Variants of a minibinder against bacterial hydroxymethylpyrimidine kinase

Target kinase: MTSIIAIGGTDPSGGAGLTRDAAMAQSLGCRVKPVVTAVTVQTDTEVRALHPVSASVLLAQLDAALAAPRPAAIKVGMVATEAQFAALAGSLPEDLPVVLDPVLRASSGGALSAEGALHRMLTKATLLTPNLPECARLTARAEATTEAEIGVQASILLDRGTRAVLIKGGHGQGAQSTDLLFLTGQPAPLRFTAPRLNVTVRGTGCSLATAIACELARGADLAPSCARAKVTVTTWLQSFASA

Starting binder, 67 residues: MSLEEKLESIVEELVKELEDIVEIAILRHKNGKKGSSEDFLDTLIDVLIATFEDHIEEMEETIKANQ

The site is mostly helical. From the binder's first helix, E17 hydrogen bonds to target S54, A55 and S56, I24 rests against target L59 and A60, and R28 reaches target D63 and S91. From the second helix, T43, V47, A50 and D54 line up along target G90, A87, A86, A83 and E82, while D46 pairs with target R120. Every structure and outcome here is computed rather than measured, with effects on binding inferred from models of the complex.

1. The edit is D to K at position 39, and the variant is predicted to bind about as well as the start. Binder D39, in the second helix, has no lasting contact with the target. Lysine forms a salt bridge with target E94 but also sits near target K124, so attraction and repulsion may cancel. The start remains the working design.

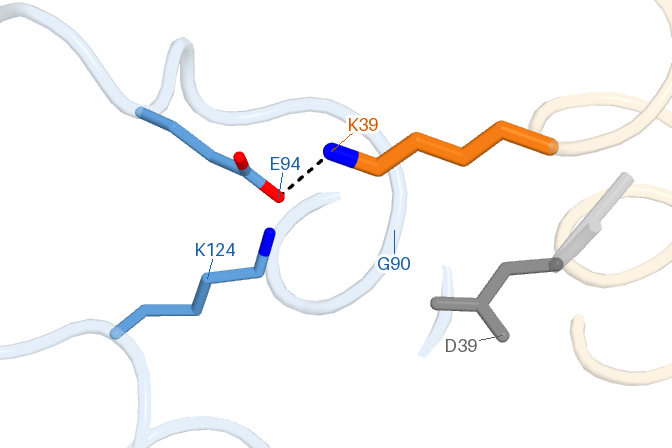
D to K at position 39 near target G90, E94 and K124, with the old side chain gray, the new one orange and target residues blue. Only one of the repeated predictions is pictured each time, with dashes for its possible hydrogen bonds; the discussion ignores those that don't recur across predictions.

2. Carrying V to I at position 11, the modelled complex appears as stable as that of the working design. Neither side chain engages the target from this spot on the first helix, so the extra carbon likely has little to offer. Binder I24 loses its contact with target A60 at no evident cost. V11 stays.

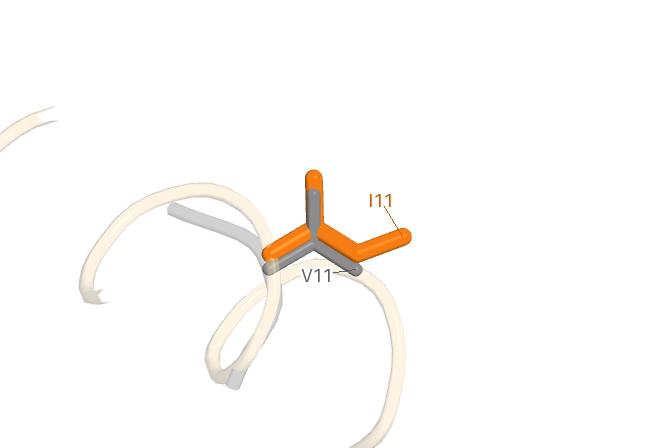
V to I at position 11, with no target residue close enough to draw.

3. E to A at position 57 is predicted to be neutral for binding. Binder E57, in the second helix, only grazes target R105 and S108, and alanine holds no contact. The binder shifts, and its D46 loses the salt bridge to target R120; the contacts do not explain why this goes unpenalized. The edit is set aside.

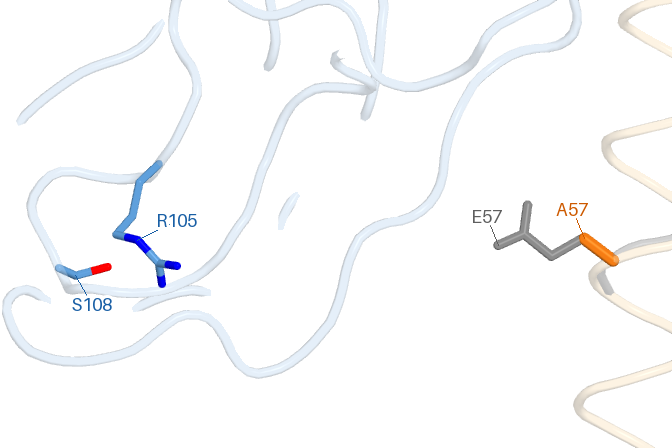
E to A at position 57, with target R105 and S108.

4. Compared with the working design, the binder carrying R to M at position 28 shows a predicted gain in affinity. The arginine, in the first helix, lies against target D63, forms a salt bridge with it and hydrogen bonds to target S91. Methionine gives up those polar bonds and settles against target L59 as well as D63. Elsewhere, binder I21 meets target S56 and binder T43 hydrogen bonds to the backbone of target G90, while binder E17 loses its packing against target S54. A flexible nonpolar chain may suit the neighboring leucine and let both helices seat better. M28 enters the working design.

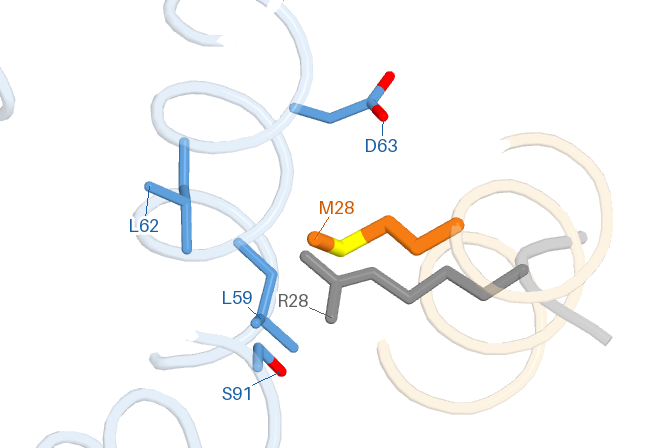
R to M at position 28, with target L59, L62, D63 and S91.

5. For K to R at position 33, the computed call is improved binding. K33 sits in the binder's loop without a consistent partner. Arginine forms a salt bridge with target D63, hydrogen bonds to that residue's backbone and leans on target L66. Since the charge is unchanged, the benefit probably comes from the reach and broad hydrogen-bonding edge of the guanidinium group. Target D63 thus regains a charged partner, now from the loop. R33 is carried forward.

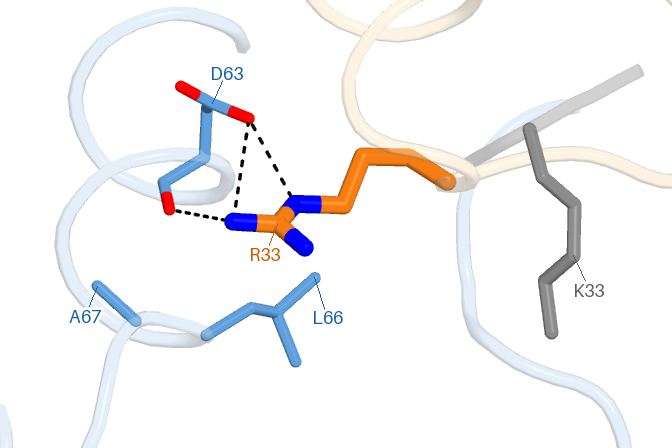
K to R at position 33, with the old binder laid onto the new pose beside target D63, L66 and A67.

6. The edit is V to R at position 47, and the variant is predicted to bind far worse than the working design. Valine, in the second helix, fits against target A86 and A87. With arginine, the binder has no reliable placement, so new contacts cannot be read. Alanines allow helices to approach closely, and a long charged chain likely finds neither room nor a countercharge there. V47 stays.

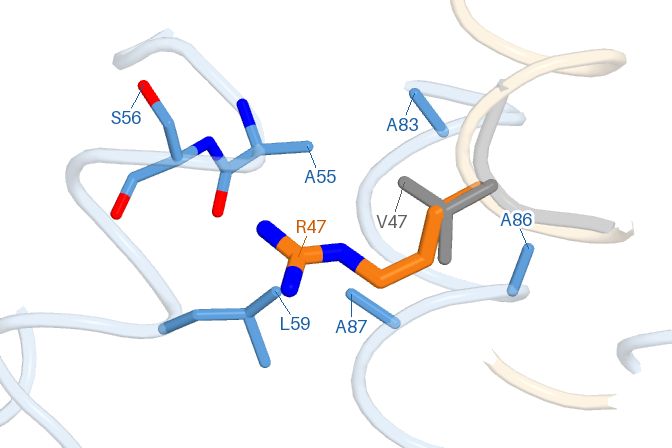
V to R at position 47, laid onto the earlier design's pose near target L59, A83, A86 and A87.

7. Carrying I to R at position 24, the modelled complex appears much less stable than that of the working design. Binder I24 covers target S56, L59 and A60 from the first helix, whereas the arginine variant yields no trustworthy arrangement. The likely problem is again a bulky, charged group forced into a close and largely nonpolar contact. The edit is dropped.

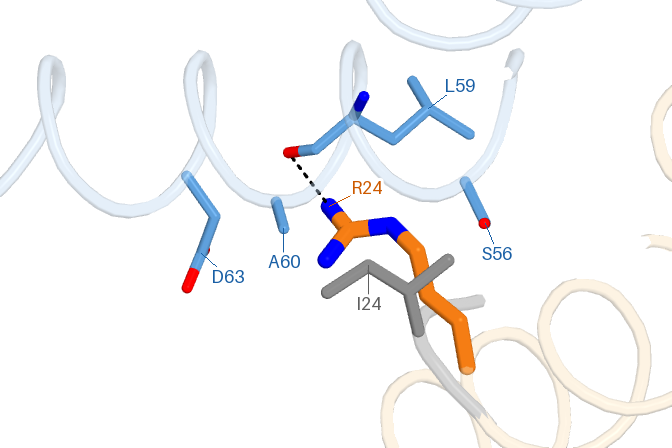
I to R at position 24, with target S56, L59, A60 and D63.

8. E to D at position 17 is predicted to be unfavorable for binding. Binder E17 hydrogen bonds to the side chains of target S54 and S56 and to the backbone of A55 and S56, and it rests against S56. A target helix begins here, and the exposed backbone NH groups at a helix start generally suit a carboxylate. Aspartate keeps the charge but only brushes target S54, apparently because it is a carbon too short. New packing of binder I21 on target A55 and binder R33 on target D63 does not compensate. E17 stays.

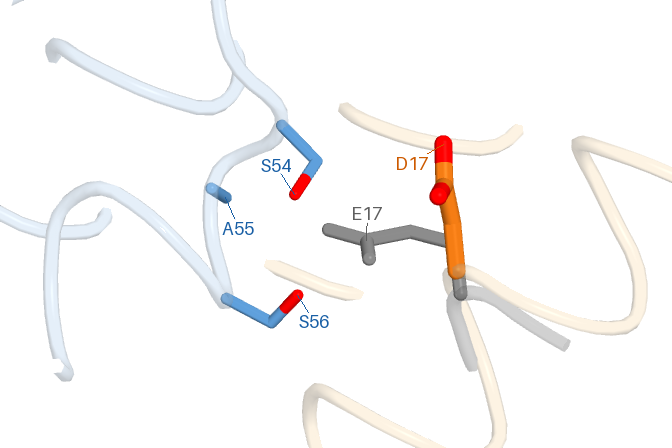
E to D at position 17, with target S54, A55 and S56.

9. For E to S at position 17, the computed call is greatly weakened binding. Glutamate holds the first helix to target S54, A55 and S56, but with serine the binder's placement is uncertain. Serine can hydrogen bond, yet it lacks both the length and the charge, which may be why it fares worse than aspartate. The working design is unchanged.

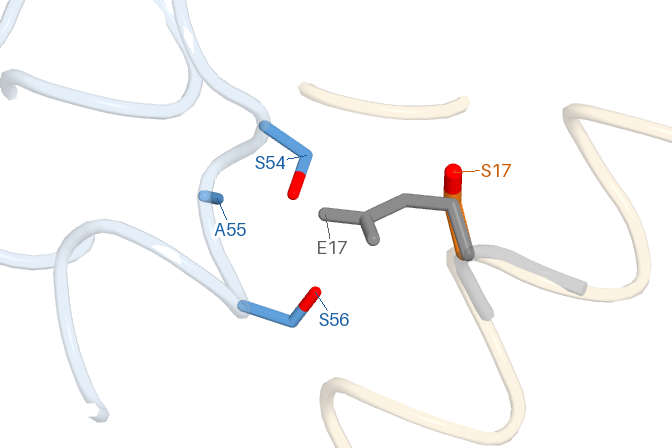
E to S at position 17, with target S54, A55 and S56.

10. Compared with the working design, the binder carrying D to E at position 54 shows a gain in predicted affinity. Binder D54, in the second helix, hydrogen bonds to the backbone of target A83. Glutamate keeps that bond, reaches the backbone of target E82 too, and lies against A83. These residues open another target helix, and the longer side chain seems to cap it more fully, echoing the length preference at binder position 17. E54 joins the working design.

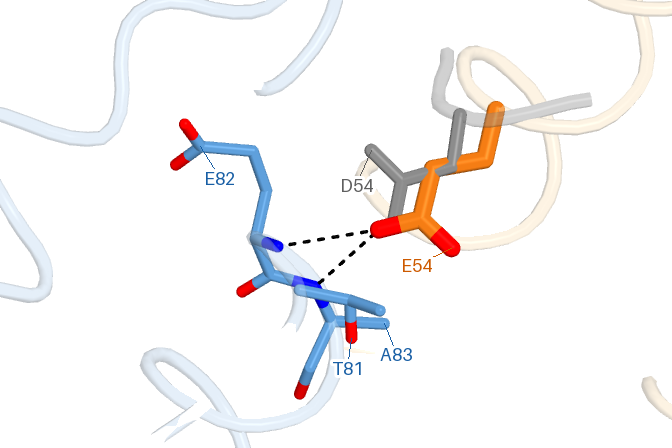
D to E at position 54, with target T81, E82 and A83.

11. The edit is K to Y at position 34, and the variant is predicted to bind far better than the working design. The lysine, in the binder's loop, only skims target G90 and S91. Tyrosine presses against S91 and hydrogen bonds to it. Its rigid ring plausibly covers this patch of small residues better than a mobile lysine, while still offering a polar group. Binder M28 loses a contact with target L62, but the gain prevails and Y34 is kept.

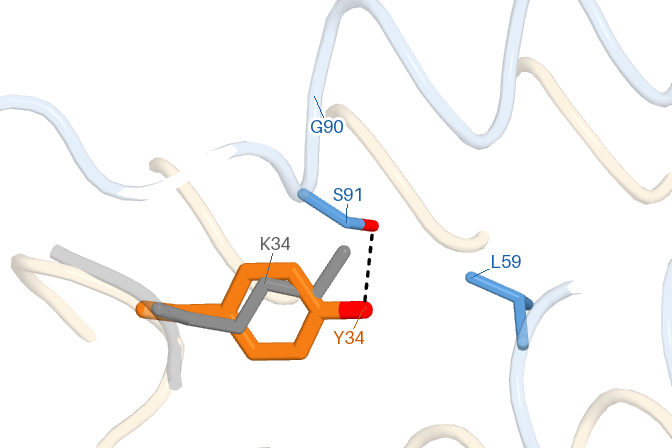
K to Y at position 34, with target L59, G90 and S91.

12. Carrying I to L at position 24, the modelled complex appears less stable than that of the working design. Leucine retains the contacts with target L59 and A60 but loses the one isoleucine makes with target S56. The side chains match in size and are both nonpolar, so shape is the likely difference: isoleucine branches nearer the backbone and may fill this space more snugly. I24 stays.

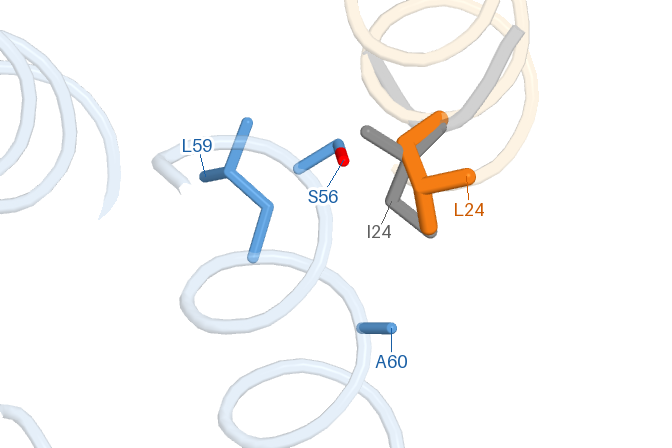
I to L at position 24, with target S56, L59 and A60.

13. N to H at position 31 is predicted to be neutral for binding. Binder N31, late in the first helix, hydrogen bonds to target D63, and histidine does the same. Either can donate a hydrogen bond to a carboxylate, and the ring seems to add nothing further. The working design keeps N31.

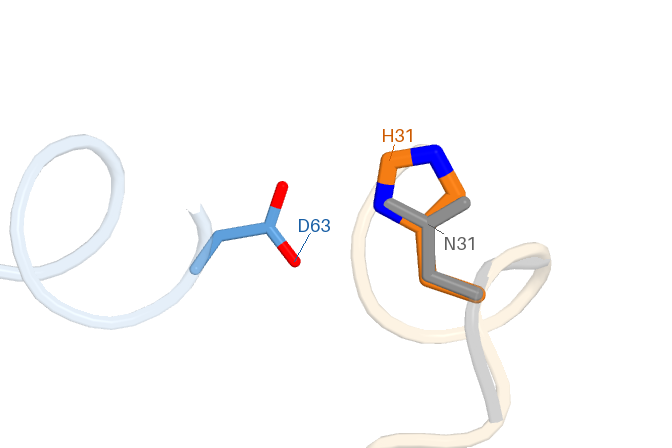
N to H at position 31, with target D63.

14. Compared with the working design, the binder carrying E to Q at position 57 shows essentially no change in predicted affinity. Neither the acid nor the amide maintains contact with the target. Together with the alanine in step 3, this suggests that charge at this position matters little to the interface. E57 stays.

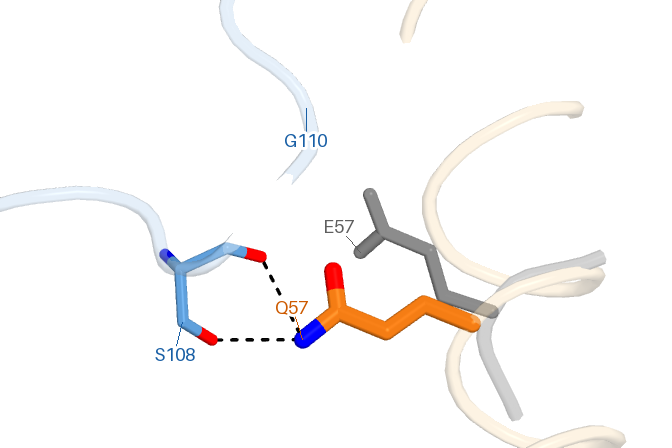
E to Q at position 57, with target S108 and G110.

15. For R to Q at position 33, the computed call is weakened binding. Glutamine still touches target L66 from the binder's loop, but arginine's salt bridge and backbone hydrogen bond with target D63 are gone. Given that lysine also trails arginine, the position appears to need positive charge together with the geometry to deliver it. R33 is retained.

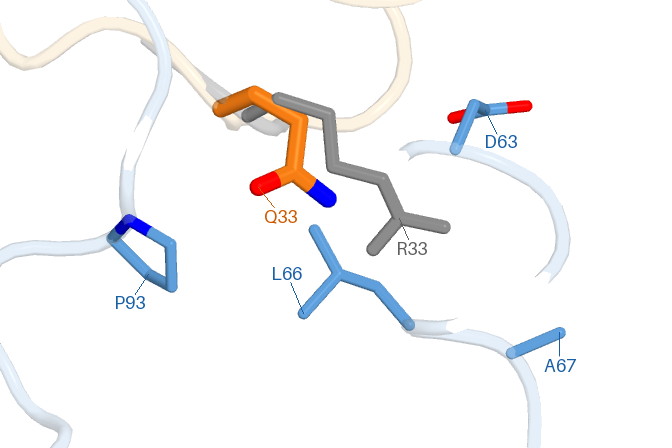
R to Q at position 33, with target D63, L66, A67 and P93.

16. The edit is Y to S at position 34, and the variant is predicted to bind much worse than the working design. Tyrosine's packing and hydrogen bond with target S91 disappear, leaving serine in glancing contact with target G90. Binder M28 regains target L62 and binder R33 adds packing against target D63, without making up the loss. A hydroxyl seems of little use here without the ring to extend it and supply surface. Y34 stays.

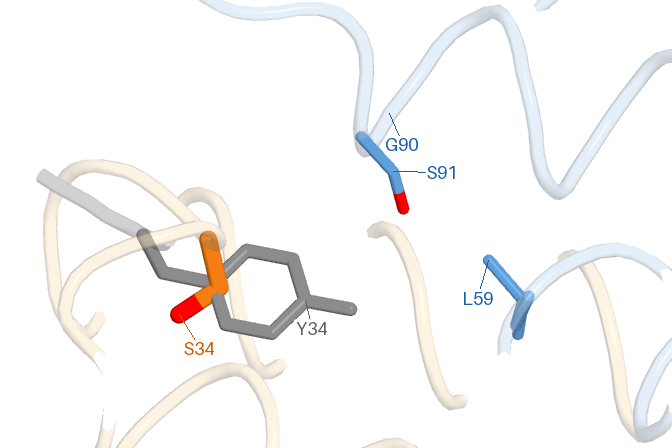
Y to S at position 34, with target L59, G90 and S91.

17. Carrying E to V at position 17, the modelled complex appears far less stable than that of the working design. Valine cannot replace glutamate's hydrogen bonds to target A55 and S56, and it finds no stable contact of its own. The binder shifts: its D20 now bonds to and lies against target S56, its I24 trades target A60 for A55, and its I21 and M28 leave target S56 and L59, respectively. This suggests that E17 helps set the register of the first helix. The edit is dropped.

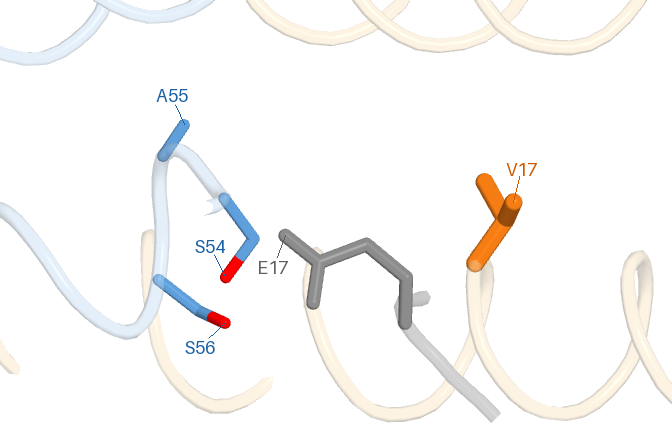
E to V at position 17, with target S54, A55 and S56.

The best design overall is the working design from step 11, with R to M at position 28, K to R at position 33, K to Y at position 34 and D to E at position 54. It is predicted to bind far better than the start, and its interface is modelled with confidence.

Final binder: MSLEEKLESIVEELVKELEDIVEIAILMHKNGRYGSSEDFLDTLIDVLIATFEEHIEEMEETIKANQ

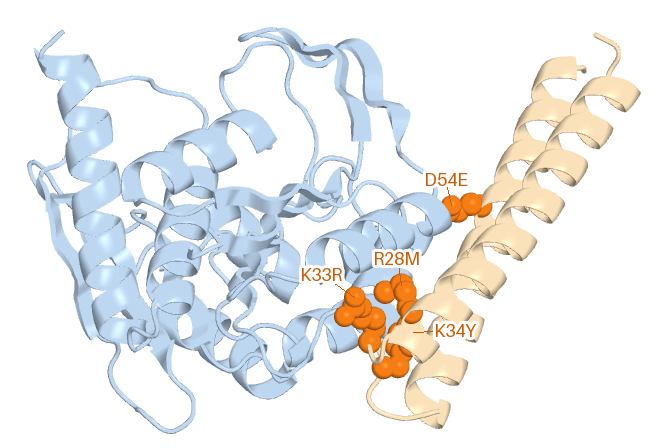
The whole final complex, with the target pale blue, the binder pale orange and side chains that differ from the start as orange spheres.

Against this target, the predictions favor glutamates at binder positions 17 and 54, long enough to reach the backbone where target helices begin, at A55 and S56 and at E82 and A83. They also favor nonpolar packing, with binder I24 and M28 around target L59 and binder V47 on target A86 and A87. In the binder's loop, they prefer arginine at 33 for target D63 and tyrosine at 34 for target S91. Binder I21, T43, D46 and A50 add contacts but are untested, and position 31 accepts asparagine or histidine.

The largest predicted losses come from arginine at binder position 24 or 47, serine or valine at 17, and serine at 34. Even close substitutes are disfavored at the key positions: aspartate at 17 or 54, leucine at 24, and lysine or glutamine at 33. The edits tried at positions 11, 39 and 57 make little computed difference.